# Tuning a Nanobody Against an SCP2 Domain

A lone aspartate stood out on a loop of our target, the only acidic residue in a largely hydrophobic site. That target was an SCP2 domain-containing protein from Chloroflexota, and the binder was a nanobody. Every structure and binding outcome here was predicted by computer, not measured.

The target sequence: MTTAEIFDAMVQNVNPSAASGLNKTFQWNITGDDPGVYAIKVENGQAELIKGGVEKPDITLTVSDKDWASIVEGKLDPTTAFMTGKIKISGDMMLAMRLQNLFNRPR

The starting nanobody: EVQLVESGGGVVQPGGSLRLSCAASGFTIRSYNLYWYRQAAGIERELIASITPGGDANYVDSVKGRFTISRDNSENTMYLQMNSLRAEDTGLYYCAALKRSGGLFSLLKAPDYWGQGTLVTVSS

In silico complex, binder last:
Amino acid sequence: MTTAEIFDAMVQNVNPSAASGLNKTFQWNITGDDPGVYAIKVENGQAELIKGGVEKPDITLTVSDKDWASIVEGKLDPTTAFMTGKIKISGDMMLAMRLQNLFNRPR
Amino acid sequence: EVQLVESGGGVVQPGGSLRLSCAASGFTIRSYNLYWYRQAAGIERELIASITPGGDANYVDSVKGRFTISRDNSENTMYLQMNSLRAEDTGLYYCAALKRSGGLFSLLKAPDYWGQGTLVTVSS
Repeated sequence: MTTAEIFDAMVQNVNPSAASGLNKTFQWNITGDDPGVYAIKVENGQAELIKGGVEKPDITLTVSDKDWASIVEGKLDPTTAFMTGKIKISGDMMLAMRLQNLFNRPR
Repeated sequence: EVQLVESGGGVVQPGGSLRLSCAASGFTIRSYNLYWYRQAAGIERELIASITPGGDANYVDSVKGRFTISRDNSENTMYLQMNSLRAEDTGLYYCAALKRSGGLFSLLKAPDYWGQGTLVTVSS
């Protein structure tokens, strides 16, 4: 899957109960061979993909295209990615704790 | 009762090999991500290798090519084959298990279970 296809799929797999009451914007800076900036705005149980990102997201994850694809495919677990420095997080760390079940792996 | 029990630690010369085992009881490892961590004196415990339920292994750069993590679900056991050992590999080695979830962002979730550790000493 391309980076763009991954983010299209992620926005369709947002967990509705975790998204309820949330009004936050999540941003990814994808590096590597298929790079891009993608934001997902979650508001009132709905999710919108914003290609190119936003100026002031609530949280930003920086990760390579290959590492993010591996996480989505289930070949690299998120704990390993974070603990080995493959994902950098900036912004609202309390929001990072809520990410655990907000975006499910596409099937 | 849930347990993870490491074994196989010991004293070895530089360039030598050791094989660590992590035996689980009280749960089955089939649905778990499994990890090896090590802790050298005066340093925080660090992740060095992991393996998914599907068998996908990942390593930090300092051990890549020298260490091999594996799992045997039928024996409810994980392994770490350590080759070309160096003095800096000396430390206490822990196994850990975290139940796999469907979420993409279990980034800050601590392992469900930890072992007590097995000591590896690399010295002449």

Residues were numbered sequentially along each chain, not by an antibody scheme. The nanobody's CDR1 and CDR2 gathered around that aspartate, target Asp77, while CDR3 laid Leu104, Phe105, Leu107 and Leu108 against the hydrophobic lining. A script chose the substitutions, and each step was compared with the current lead, initially the starting nanobody.

## Step 1: Leu108Gly

The verdict on Leu108Gly, in CDR3, was that it seemed not to matter for predicted binding. The leucine had rested against target Phe82, Met93 and Met97, whereas glycine only grazed that area. Those contacts were apparently dispensable, or offset by a freer backbone. The current lead kept its leucine.

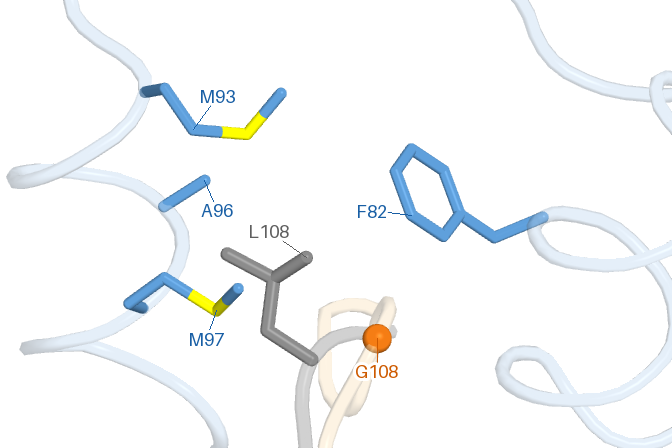
Leu108Gly beside target Phe82, Met93 and Met97, with the old side chain gray, the new residue orange and the target's residues blue. Each close-up shows one of several predicted models, with close polar atoms joined by dashes; the text follows the consensus of the predictions, so the two can differ.

## Step 2: Leu104Ile

If you made Leu104Ile in CDR3, predicted binding went down. Leucine had touched target Met10, Trp68, Val72, Phe103, Asn104 and Arg105. Isoleucine preserved the backbone hydrogen bond with target Phe103 but lost Trp68 and Asn104. Branching closer to the backbone probably fitted this spot less well, and leucine stayed.

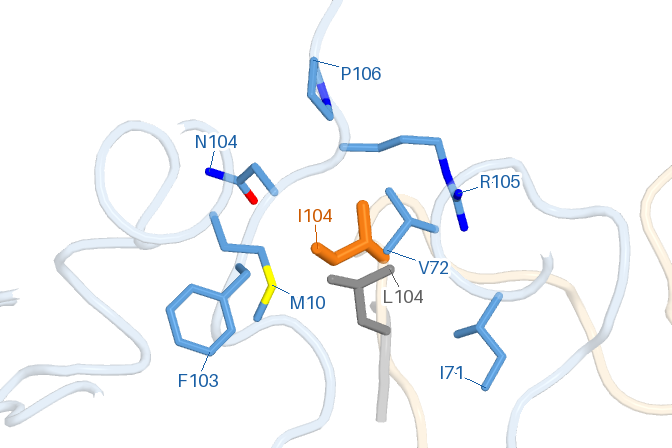
Leu104Ile among target Met10, Val72, Phe103 and Arg105.

## Step 3: Asp56Asn

As a result of Asp56Asn, in CDR2, some predicted affinity was lost. Both side chains lay against target Lys75. Farther off, CDR3 gave up contacts with target Asn104 and Phe82 and a hydrogen bond to Thr79. The local contacts did not explain the decline, and the substitution was dropped.

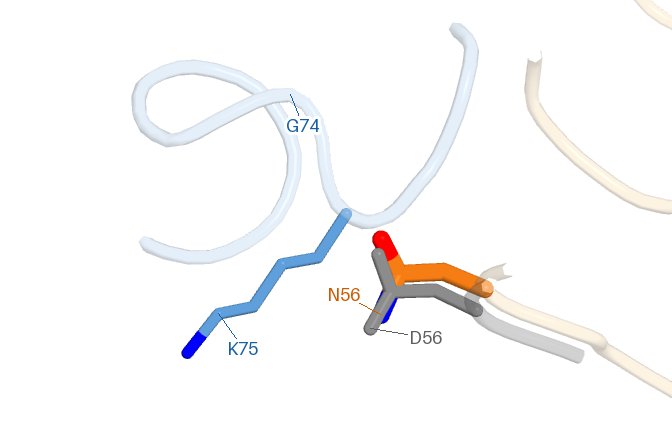
Asp56Asn next to target Gly74 and Lys75.

## Step 4: Tyr35Arg

As long as Tyr35Arg was included in CDR1, the binder was predicted to fall far short of the current lead. Tyrosine had hydrogen-bonded to target Asp77 and leaned on Thr79. Arginine might seem a natural partner for an aspartate, but this variant could not be placed reliably on the target. The ring's shape and hydroxyl likely mattered, and tyrosine remained.

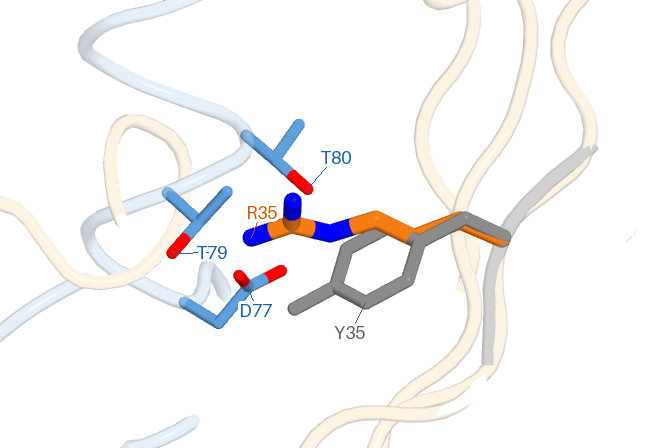
Tyr35Arg, laid onto the earlier design's pose, with target Asp77, Thr79 and Thr80.

## Step 5: Asn33Leu

Asn33Leu, also in CDR1, seemed to hurt predicted binding. Leucine met target Asp77 just as asparagine had, while binder Leu104 lost touch with target Asn104. A carboxylate generally prefers polar company, so covering it with hydrocarbon may have been costly. The asparagine was retained.

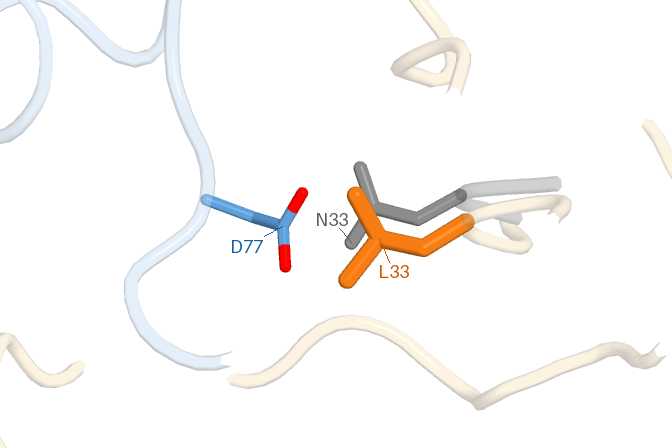
Asn33Leu alongside target Asp77.

## Step 6: Phe105Tyr

If you made Phe105Tyr in CDR3, modelled binding stayed put. The ring still met target Trp28, Leu61 and Phe103, and traded Gln100 for Phe26, Ile59 and Ala96. Perhaps the added contact only repaid the cost of putting a hydroxyl among nonpolar groups. The current lead was unchanged.

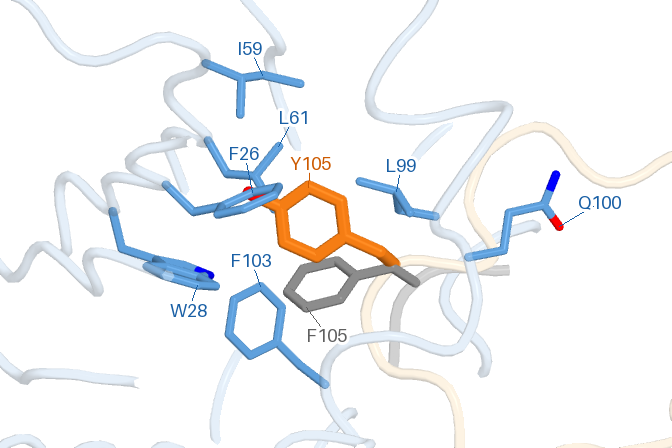
Phe105Tyr amid target Phe26, Trp28, Ile59, Leu61 and Phe103.

## Step 7: Leu108Trp

Leu108Trp, in CDR3, resulted in a loss of predicted affinity. Tryptophan kept leucine's partners and added target Ile89 and Ala96, and new hydrogen bonds formed elsewhere to target Asn101 and Arg105. The contacts alone gave little reason for a setback, though the bulky indole may have strained the fit. It was not kept.

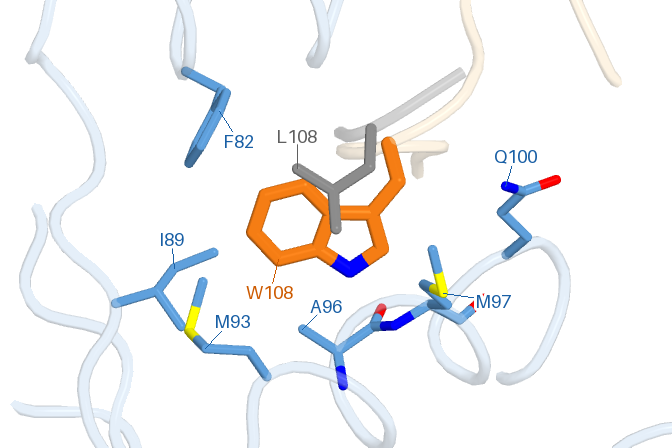
Leu108Trp with target Phe82, Ile89, Met93, Ala96 and Met97.

## Step 8: Lys109Gly

With Lys109Gly included in CDR3, the binder was expected to underperform the current lead. Lysine had only brushed target Thr79 and Gln100, and glycine brushed Thr79 alone. Nearby, binder Ser106 gained target Gln100, but binder Leu107 lost target Phe82. Glycine may have loosened the loop, and lysine stayed.

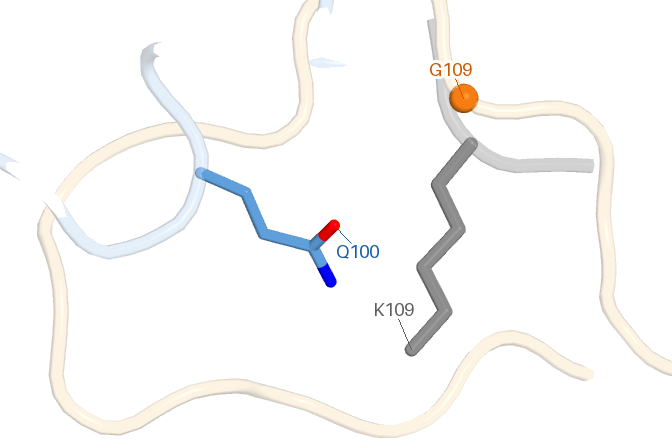
Lys109Gly near target Gln100.

## Step 9: Leu107Phe

The verdict on Leu107Phe, in CDR3, was that it seemed to help predicted binding. Phenylalanine held leucine's contacts with target Pro78, Phe82 and Ile89 and also reached Leu61. The larger ring probably filled this hydrophobic space more completely, although binder Ser106 lost its backbone hydrogen bond to target Thr79. This design became the current lead.

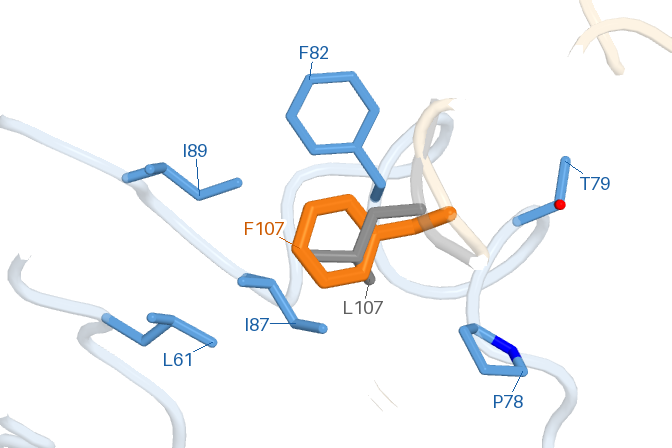
Leu107Phe among target Leu61, Pro78, Phe82 and Ile89.

## Step 10: Leu104Glu

If you made Leu104Glu in this binder's CDR3, predicted binding went down sharply. Of leucine's broad set of partners, only target Trp68 remained, and the backbone hydrogen bond with target Phe103 disappeared. Binder Phe105 and Leu108 shed contacts too. A charge was presumably too costly to bury in such a greasy spot, and glutamate was discarded.

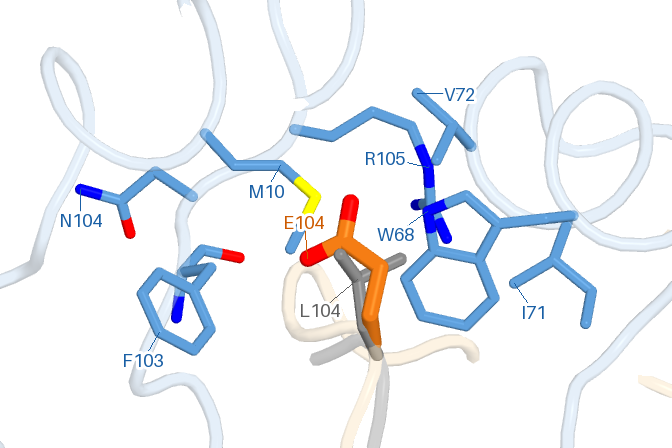
Leu104Glu with target Met10, Trp68, Val72 and Phe103.

## Step 11: Gly54Arg

As a result of Gly54Arg, in CDR2, predicted affinity was neither gained nor lost. Glycine had made no lasting contact, and arginine merely skimmed target Glu73, Gly74 and Lys75, with mixed shifts over in CDR3. The new side chain probably remained mostly in solvent. It was not carried forward.

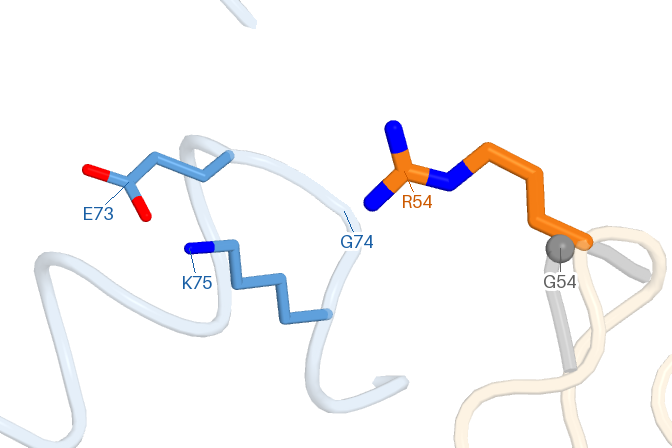
Gly54Arg near target Glu73, Gly74 and Lys75.

## Step 12: Arg100Asp

As long as Arg100Asp was included in CDR3, the binder was predicted to outbind the current lead. The binder's arginine had sat close to target Arg105, positive against positive. Aspartate formed a salt bridge with that same residue, plausibly turning repulsion into attraction. The current lead now carried Arg100Asp/Leu107Phe.

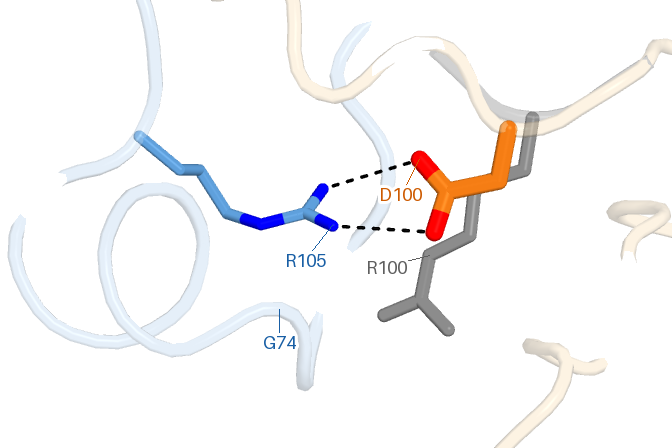
Arg100Asp beside target Gly74 and Arg105.

## Step 13: Leu108Phe

Leu108Phe, in CDR3, seemed to make no difference to predicted binding. Leucine by now touched target Phe82, Ala96 and Met97, and phenylalanine added Ile89 and Met93. Taken with glycine and tryptophan, this suggested a position that tolerated a range of sizes, up to a limit, without rewarding extra contact. Leucine remained.

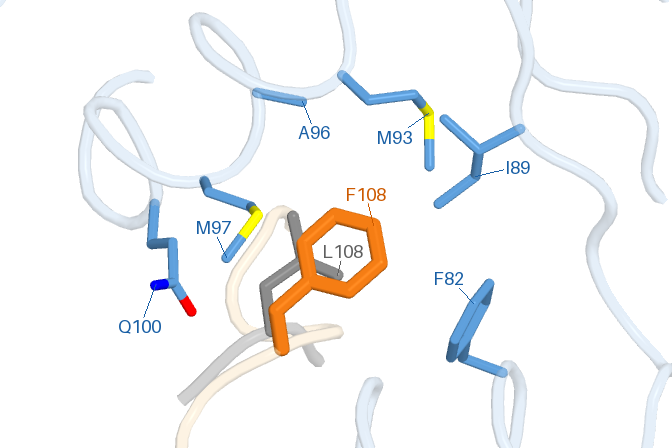
Leu108Phe amid target Phe82, Ile89, Met93, Ala96 and Met97.

## Step 14: Ser50Lys

If you made Ser50Lys in CDR2, computed binding fell steeply. Serine had nestled against target Thr80 and hydrogen-bonded to it. With lysine, no trustworthy arrangement of the complex emerged, so there were no new contacts to interpret. A long, charged side chain probably lacked room here, and serine was kept.

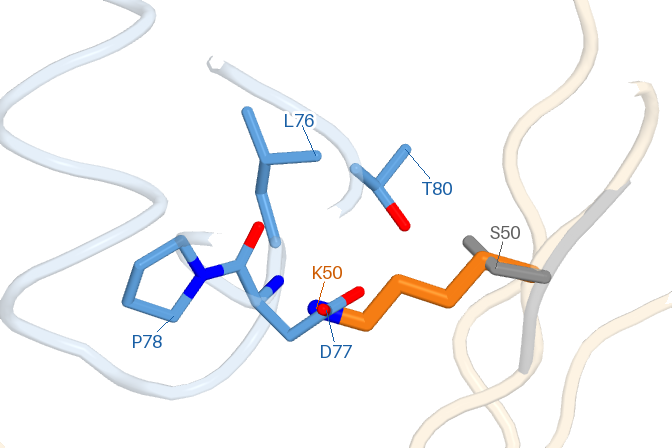
Ser50Lys, superimposed on the earlier design's pose, with target Leu76, Asp77, Pro78 and Thr80.

## Step 15: Ser106Arg

Ser106Arg, in CDR3, brought neither gain nor loss in predicted affinity. Serine had made only glancing contact with target Pro78, Thr79 and Gln100. Arginine lay along that glutamine and hydrogen-bonded through its backbone to the threonine. Ordering such a flexible side chain may have cancelled any benefit, and the current lead stood.

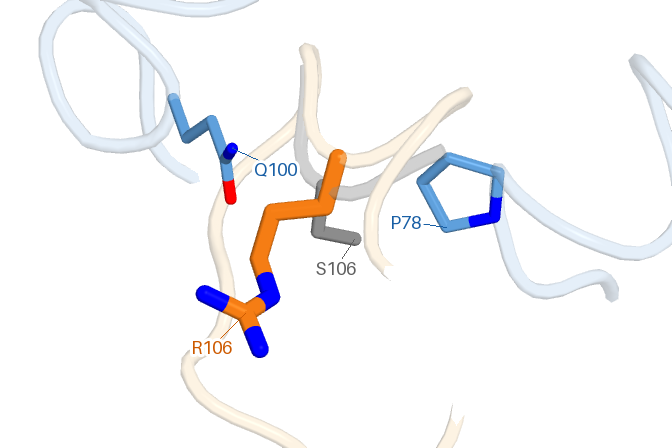
Ser106Arg next to target Pro78 and Gln100.

## Step 16: Gly103Tyr

With Gly103Tyr included in CDR3, the binder was expected to track the current lead closely. Glycine had scarcely reached the target, whereas tyrosine settled against target Gln100, Asn101 and Asn104. Those neighbours were polar, so covering them probably offered little hydrophobic reward. The glycine stayed.

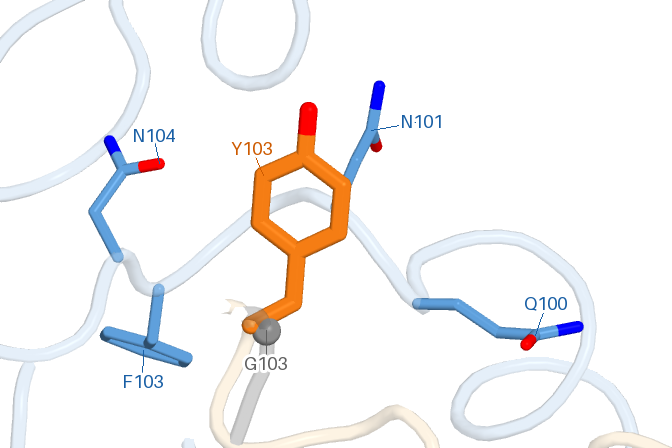
Gly103Tyr alongside target Gln100, Asn101, Phe103 and Asn104.

## Step 17: Phe105Trp

The verdict on Phe105Trp, in CDR3, was that predicted binding seemed unaffected. Tryptophan retained target Phe26, Trp28, Leu61 and Phe103, and exchanged Gln100 for Ile59 and Ala96, much as tyrosine had. This space apparently accepted each of these aromatic rings about equally, and phenylalanine remained.

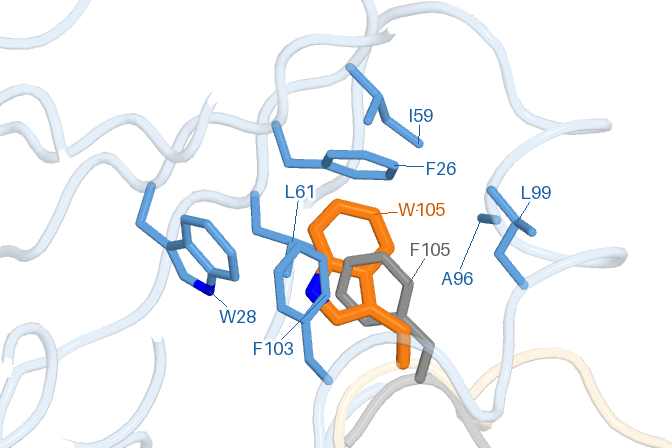
Phe105Trp among target Phe26, Trp28, Ile59, Leu61, Ala96 and Phe103.

## Step 18: Asp56Lys

If you made Asp56Lys in CDR2, predicted binding held about level. Lysine lay against target Lys75 as aspartate had, despite the reversed charge. Simple attraction to that target lysine therefore could not account for the earlier decline with asparagine, which stayed unexplained. The current lead kept its aspartate.

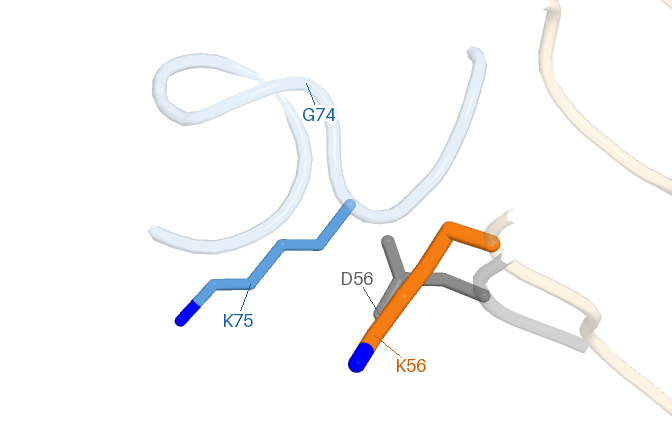
Asp56Lys beside target Gly74 and Lys75.

## Step 19: Thr52Tyr

As a result of Thr52Tyr, in CDR2, predicted affinity declined. Threonine had hardly touched the target loop from Gly74 to Asp77, while tyrosine pressed along it and hydrogen-bonded to the backbone of Leu76 and Asp77. Binder Ser50 also gained a hydrogen bond to target Asp77, but binder Asn33 and Asp56 lost their contacts with the loop. The ring may have crowded out its neighbours, and it was not adopted.

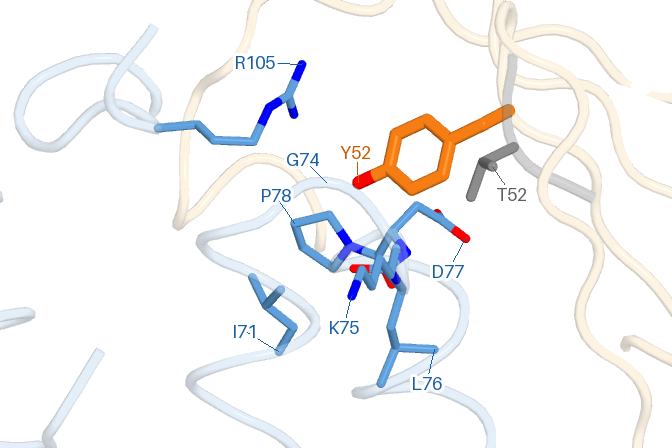
Thr52Tyr with target Gly74, Lys75, Leu76 and Asp77.

## The final design and what the target favored

The best design overall carried Arg100Asp/Leu107Phe. It was predicted to bind far better than the starting nanobody, and its interface was modelled with confidence.

Its sequence: EVQLVESGGGVVQPGGSLRLSCAASGFTIRSYNLYWYRQAAGIERELIASITPGGDANYVDSVKGRFTISRDNSENTMYLQMNSLRAEDTGLYYCAALKDSGGLFSFLKAPDYWGQGTLVTVSS

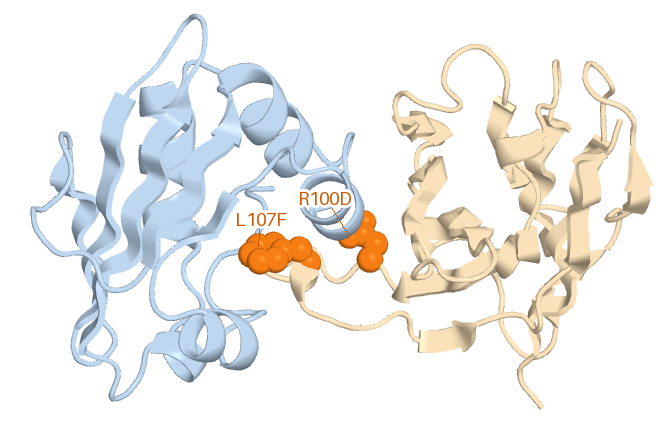
The whole final complex, with the target pale blue, the binder pale orange and the Arg100Asp/Leu107Phe side chains as orange spheres.

In the binder's CDR3, the predictions favored well-fitted hydrophobic side chains: leucine at 104 against target Met10, Trp68 and Val72, an aromatic ring at 105 against target Trp28 and Phe103, and phenylalanine at 107 reaching target Leu61. They also favored aspartate at binder position 100, opposite target Arg105.

Around target Asp77 and Thr80, the predictions preferred the binder's original polar residues: asparagine at 33, a hydrogen-bonding tyrosine at 35, and small serine and threonine at 50 and 52. Binder positions 54, 103 and 106 accepted the larger residues tried without benefit, 108 accepted glycine, leucine or phenylalanine, and 56 took aspartate or lysine but fared worse with asparagine.

Above all, the predictions argued against a charge in the hydrophobic seat of binder residue 104, and against long, positive side chains at 35 and 50. They also disfavored leucine at 33, tyrosine at 52, isoleucine at 104, tryptophan at 108 and glycine at 109. Extra contact alone often bought nothing, and the predicted gains came where a side chain appeared to match the shape or charge facing it.